The target is proteasome assembly chaperone 3 from Candidatus Bathyarchaeota.

Target sequence: MAFPKTTSKFIRENGKTFTVYLVEFENAIFSFFFEGESRKIGTMAVATPRTSTSPSSSSLMLGYKNANITRLLSEYLASKFQKIAVSSVFIYLEDDIHTNQILLKLAKSIEIPLT

Starting minibinder sequence: SELEKLEEKLQDPEVARKMLEGIIEEFKDPKVAELYNIEPHDVRRLERFHEKLFGGGEPPTKREMEILVAVLLALVILFMIAAAQAAKDNAHHH

Modelled complex:
Amino acid sequence: MAFPKTTSKFIRENGKTFTVYLVEFENAIFSFFFEGESRKIGTMAVATPRTSTSPSSSSLMLGYKNANITRLLSEYLASKFQKIAVSSVFIYLEDDIHTNQILLKLAKSIEIPLT
Amino acid sequence: SELEKLEEKLQDPEVARKMLEGIIEEFKDPKVAELYNIEPHDVRRLERFHEKLFGGGEPPTKREMEILVAVLLALVILFMIAAAQAAKDNAHHH
């Protein structure tokens, strides 16, 4: 299957829907996390993968709301796919522990390789 | 695909530089900023990124170019997603 490859997943919890759209290129992966139906630009971070000689690292490019989970998701996906990863998070609550657990569950649910 | 063609074009540092500059200028427009939820600190962050990559006498490193291309593609994908949502919202009202 030729790149880009795409997939989406969702989790419904407490009347809220959380969705990830993921697009994979040969050399990068893009993930877009949304709450509800709105598809707006959220906080964005770029990350490099963890390797045997270096830890993962990340930088915010846009936004500040939910910065920590956005960086974490980027670092996680970069290391999972062994590619540069960019993640965008549009979530209404700020730094909510339960919401962050849902976003991590979404990220962990992505299978490699994408179909 | 159009995204693959864009990714190839962005390998040229001058093309990538011009695109980043264009996006930064677009985000300064209040109408665009409101539409995409862009705040002044976002523009400043992108301007610092541009200065880091292109402000010196040296071209961006290979790793720096990879990061720039990824960021630019992410922004384009977000613009496409936002445009699709706007078209969907208009269809629901009609």

All structures and effects on binding described here are predicted by computation, and none has been measured in a laboratory.

The first round makes the change E66Y in helix 5 of the binder, and predicted binding stays about the same. The glutamate only grazes the target's I84, whereas the tyrosine rests against it and forms a hydrogen bond to the backbone of target N27. Elsewhere the binder gains contacts with target I41 and F90, but its E7 loses a hydrogen bond to target N27, and its I67 and V71 lose touch with target V46. These gains and losses may cancel. The starting sequence remains the working design, the best so far and the basis for the next change.

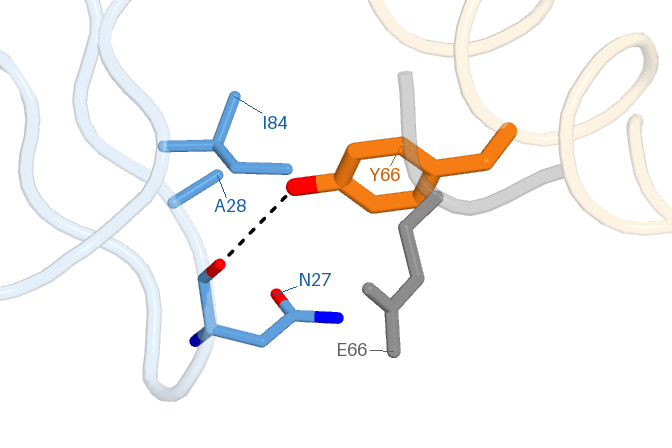
E66Y is shown with the old side chain in gray, the new one in orange, and target residues N27, A28 and I84 in blue. Throughout, dashed lines are the polar contacts of just the one model drawn; the text goes by what most predictions agree on, which may be fewer bonds.

A70Y, one turn along the same helix, is predicted to impair binding severely. The alanine's methyl group lies against F30 on a target strand, and with tyrosine the binder can no longer be placed reliably on the target. A likely reason is that the helix runs too close to the strand to admit an aromatic ring. The working design keeps A70.

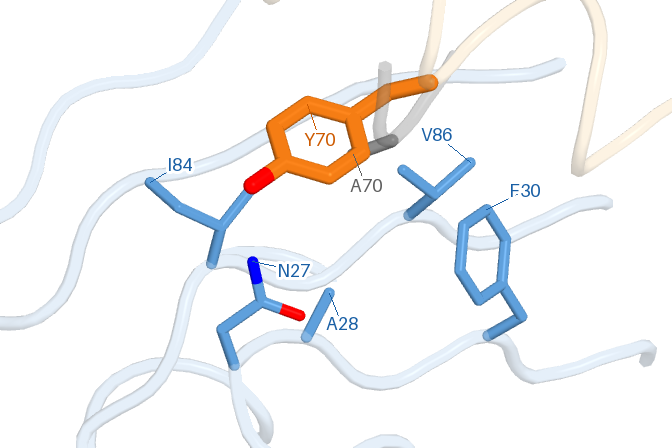
A70Y is shown beside target residues N27, A28, F30, I84 and V86.

Round three tries L46A in helix 4, which is predicted to impair binding greatly. The original leucine makes a hydrophobic contact with target L62. The variant has no dependable bound structure to inspect, but alanine presumably cannot reproduce the close fit between the two leucines. The change is dropped.

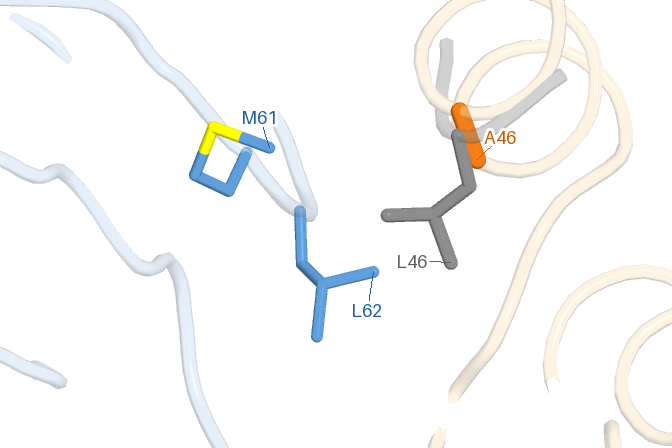
L46A appears with the target's M61 and L62.

Next comes K88Y, toward the end of helix 5, and it is predicted to impair binding. The lysine just brushes target E37, while the tyrosine finds no lasting partner. Opposite charges attract even without tight packing, so losing a positive charge near that glutamate may account for the cost. Lysine stays.

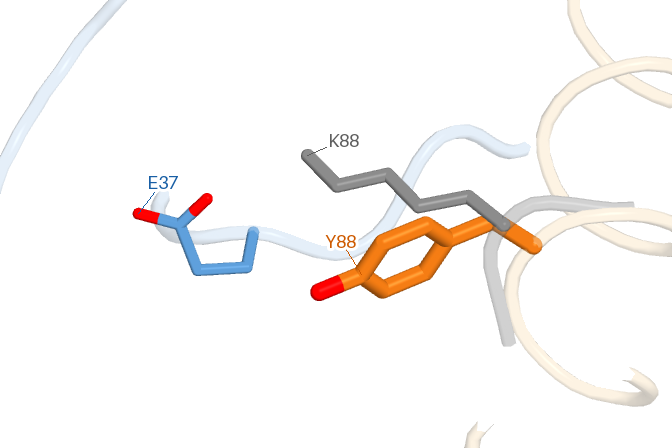
K88Y is drawn with target E37.

With A70G, the fifth round is predicted to impair binding sharply. Glycine removes the methyl group that meets target F30, and no bound arrangement emerges with any certainty. Glycine also makes the backbone more flexible and tends to destabilize helices. Taken with the tyrosine result, this suggests that position 70 needs a small side chain that both fills the space and supports the helix. Alanine is retained.

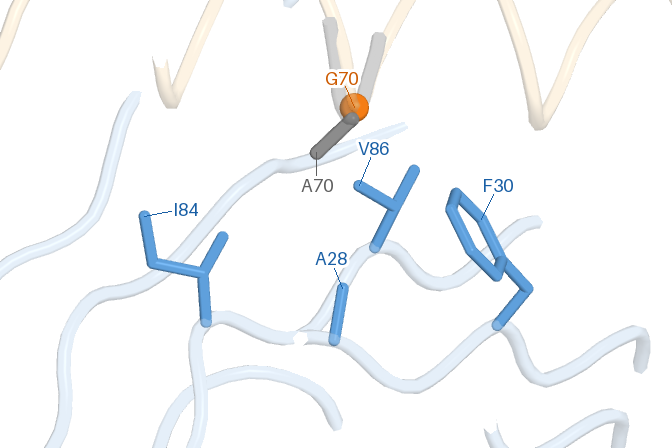
A70G is shown among target residues A28, F30, I84 and V86.

The paired change E4M/A82Y has little predicted effect on binding. In helix 1, methionine lies against target F3 and P4, just as the glutamate does. In helix 5, tyrosine at position 82 makes only the glancing contact with target R39 that alanine already has. The binder's R63 picks up a contact with target T48, but neither changed residue finds a new partner, which fits the neutral result. Neither change is carried forward.

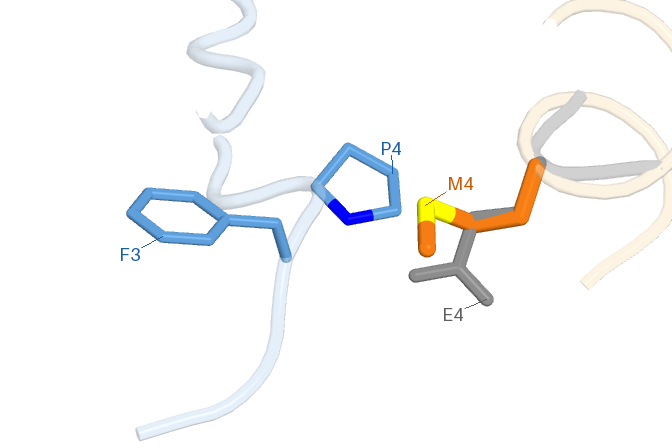
E4M is pictured next to target F3 and P4.

Round seven combines S1L/L46V and is predicted to impair binding drastically. Before the change, the serine at the binder's N terminus scarcely reaches target P4, and the binder's L46 sits against target L62. Afterward the binder's position is too uncertain to assign contacts. Valine is the likelier cause, since it is shorter than leucine, is less suited to a helix, and alters a position already sensitive to alanine. The pairing prevents a firm attribution, and both changes are discarded.

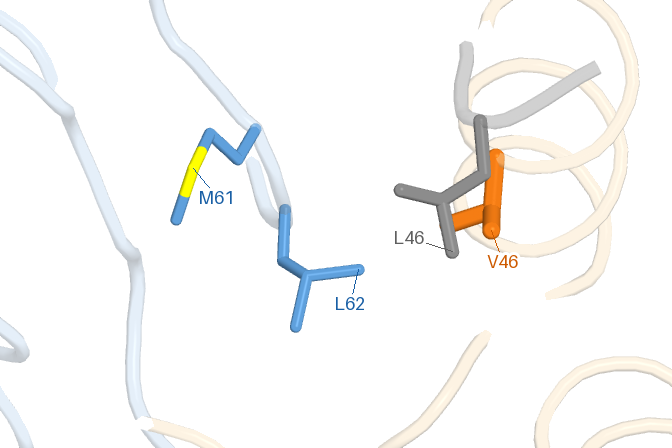
L46V is shown with target M61 and L62.

E39Y, in the binder loop before helix 4, leaves predicted binding essentially unchanged. Neither glutamate nor tyrosine holds a consistent contact with the target, and the loss of a contact between binder A74 and target M44 has no evident cost. An aromatic ring probably offers little unless it has a surface to settle on. The working design stays as it is.

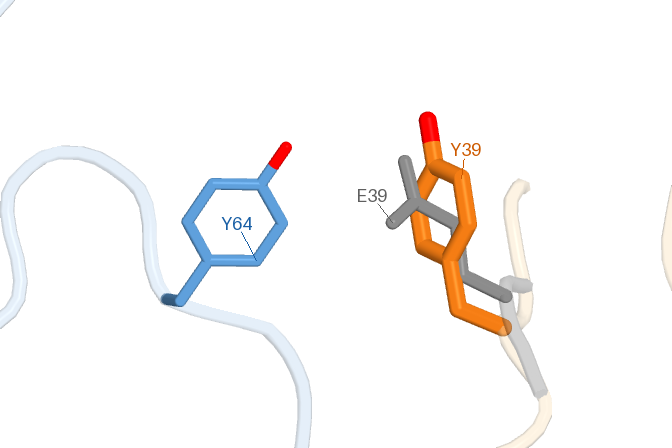
E39Y is drawn with the target's Y64.

In round nine, I77R is predicted to impair binding by a wide margin. The isoleucine, in the middle of helix 5, lies against the rings of target F30 and F32, while the arginine variant yields no trustworthy complex. Burying a long, charged side chain in this hydrophobic patch would mean stripping away its water with little compensation, a plausible source of the penalty. I77 is kept.

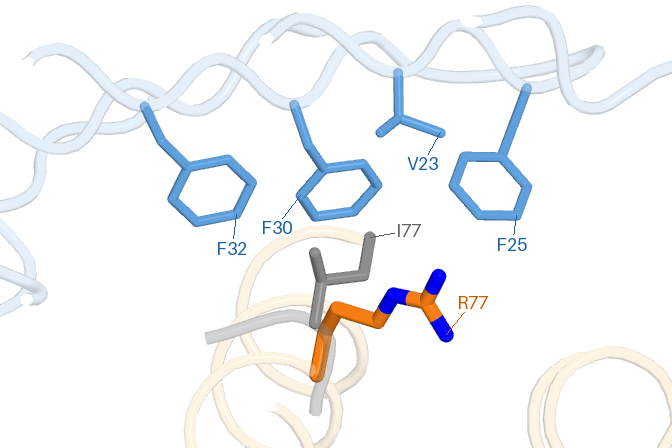
I77R is shown with target residues V23, F25, F30 and F32.

The next round introduces L35K/R45D, a pair predicted to impair binding. In helix 3, L35 has no regular target partner, and its lysine replacement only skims target K40. In helix 4, R45 lies along target L60 and M61 and donates a hydrogen bond to the backbone of target G63, whereas aspartate makes only faint contact with target M61, L62 and G63. Aspartate is much shorter and cannot normally donate that bond, which could explain the result. However, the two changes are not separated, and contacts also shift along helices 1 and 5. Neither is adopted.

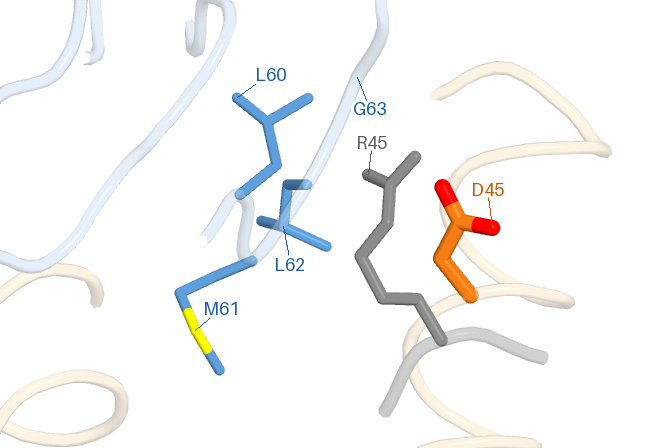
R45D appears alongside target L60, M61, L62 and G63.

Round eleven introduces H41Q/F49Y, both in helix 4, and the pair is predicted to improve binding. Glutamine rests against target Y64 as histidine does, and tyrosine keeps phenylalanine's contact with target M61. Glutamine offers a more flexible polar group, while tyrosine adds a hydroxyl to a ring that already suits methionine. Since the partners are the same, the contacts do not explain the gain, and neither change can be credited alone. Both enter the working design.

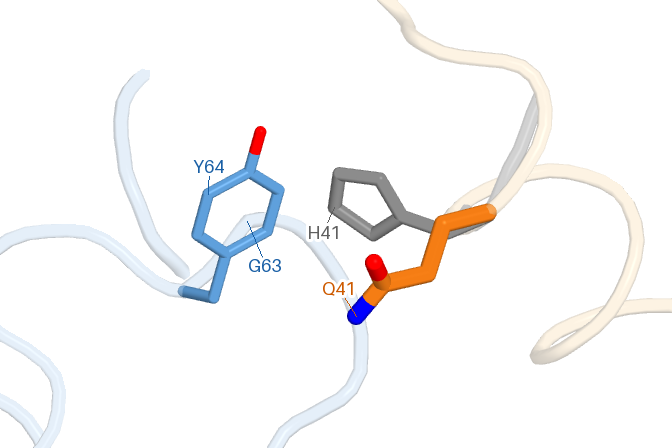
H41Q is shown with target G63 and Y64.

On this new background, A70I is predicted to impair binding strongly. Where alanine contacts target F30, isoleucine reaches target A28 and I84 as well. The binder's I38 also gains a contact with target I41, but its I67 and V71 lose target V46, and its E4 loses target F3. The bulkier residue may wedge helix 5 out of its preferred seat, in keeping with the narrow size preference suggested by tyrosine and glycine. More neighbors for one side chain need not mean a better interface. Alanine remains.

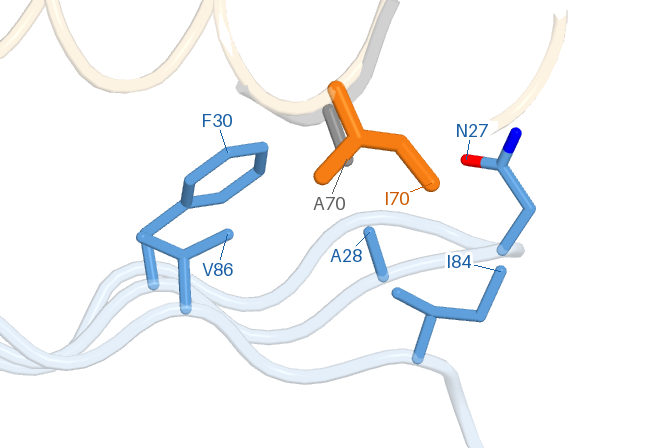
A70I is drawn among target N27, A28, F30, I84 and V86.

F79M, in helix 5, is predicted to improve binding. Phenylalanine presses against target I41, while methionine touches it only lightly, and the binder's A74 and L78 both lose contact with target M44. These losses offer no direct explanation for the improvement. One possibility is that a flexible hydrophobic chain is easier to accommodate here than a rigid ring. F79M joins H41Q/F49Y in the working design.

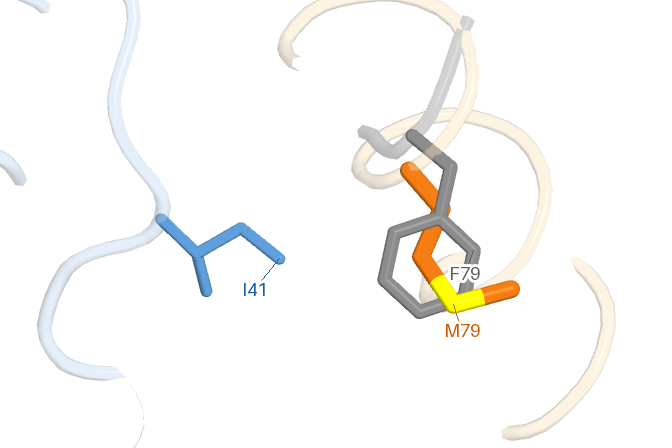
F79M is pictured beside target I41.

Round fourteen returns to helix 4 with L46F, which is predicted to impair binding severely. Phenylalanine keeps leucine's contact with target L62 and adds one with target M61, so the contacts alone would not suggest a penalty. Considered with the alanine variant and the pair containing valine, the result points to a requirement for leucine's particular size and shape, which hydrophobicity alone does not satisfy. L46 stays.

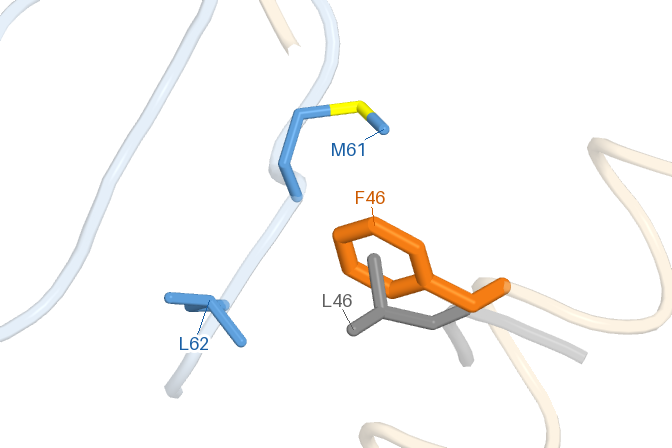
L46F is shown against the target's M61 and L62.

One turn earlier in that helix, D42E is predicted to impair binding greatly. Both acids contact target L62 and form a hydrogen bond to the backbone of target G63. Around them, binder R45 loses target L60 and binder V71 loses target V46, while binder L78 and I81 gain target F34 and Y21, respectively. Glutamate is longer by one methylene group, so preserving the same hydrogen bond may force the binder to shift. The working design retains aspartate.

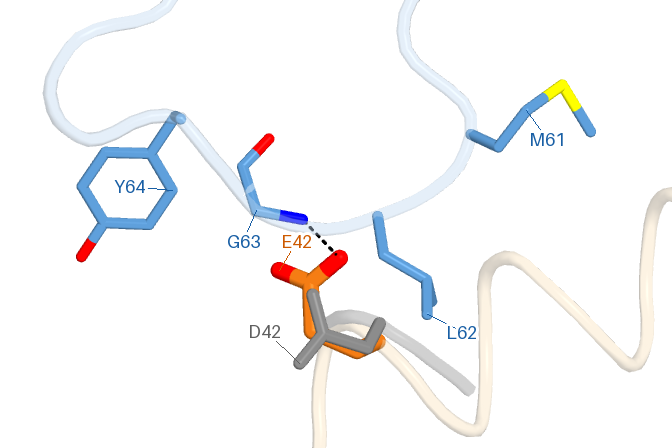
D42E appears with target residues M61, L62, G63 and Y64.

The change L73P is predicted to impair binding heavily. Leucine bridges the rings of target F25 and F30, and the proline variant has no reliably modelled position on the target. Proline lacks the backbone hydrogen needed for regular helical bonding, so it probably distorts helix 5 as well as removing a hydrophobic contact. It is not carried forward.

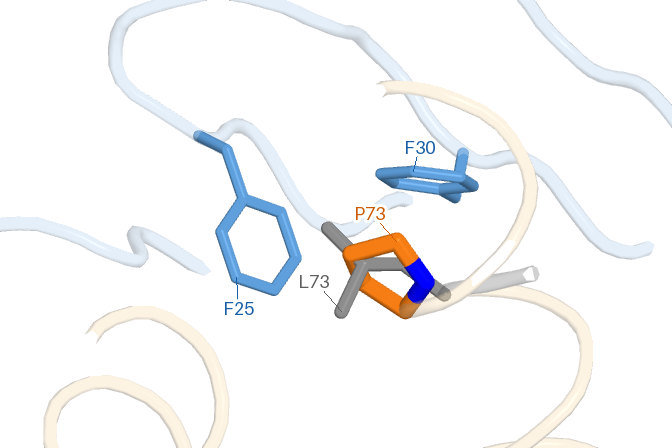
L73P is drawn with target F25 and F30.

Round seventeen makes the change E4L in helix 1, and it is predicted to improve binding. In the working design, the glutamate contacts only target P4, whereas leucine reaches target F3, P4 and F25. A branched, nonpolar side chain plausibly suits this cluster of rings better than a charged one. Methionine is also nonpolar, but in the neutral E4M/A82Y round it does not reach target F25. Shape may therefore matter too, although that comparison involves a second change and a different background. E4L is kept.

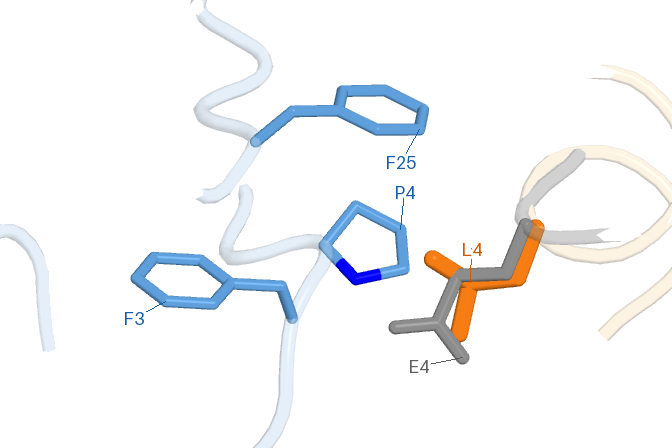
E4L is shown with target F3, P4 and F25.

The best design of the series carries E4L/H41Q/F49Y/F79M, which together are predicted to improve binding greatly over the start.

Final sequence: SELLKLEEKLQDPEVARKMLEGIIEEFKDPKVAELYNIEPQDVRRLERYHEKLFGGGEPPTKREMEILVAVLLALVILMMIAAAQAAKDNAHHH

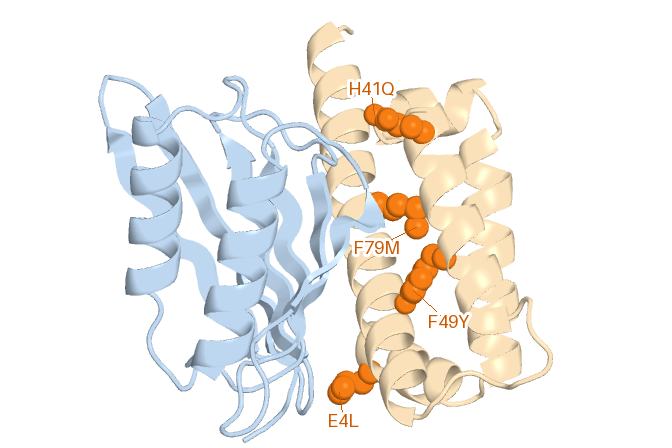
The whole final complex is shown with the target in pale blue, the binder in pale orange, and the side chains changed by E4L/H41Q/F49Y/F79M as orange spheres.

For this target, the predictions favor an unbroken hydrophobic helix laid across the strands. The binder's L73, A74, I77, L78 and I81 cover the aromatic surface formed by target F25, F30, F32 and F34, while its I67, V71 and L75 meet target V46, M61 and M44. Binder position 70 does best with alanine, and position 79 does better with methionine than with phenylalanine. On helix 1, leucine at position 4 extends the nonpolar contact over target F3, P4 and F25.

Along the target's stretch from L60 to Y64, the predictions favor a precise fit from helix 4. That means leucine at binder position 46, with D42 and R45 forming hydrogen bonds to the backbone of target G63, and Q41 and Y49 favored as a pair. They disfavor resizing the side chain at binder positions 42, 46 or 70, placing arginine at 77 or proline at 73, and trading the lysine at 88, near target E37, for tyrosine. Across these variants, matching a side chain's length and shape to its site appears to count for more than adding contacts.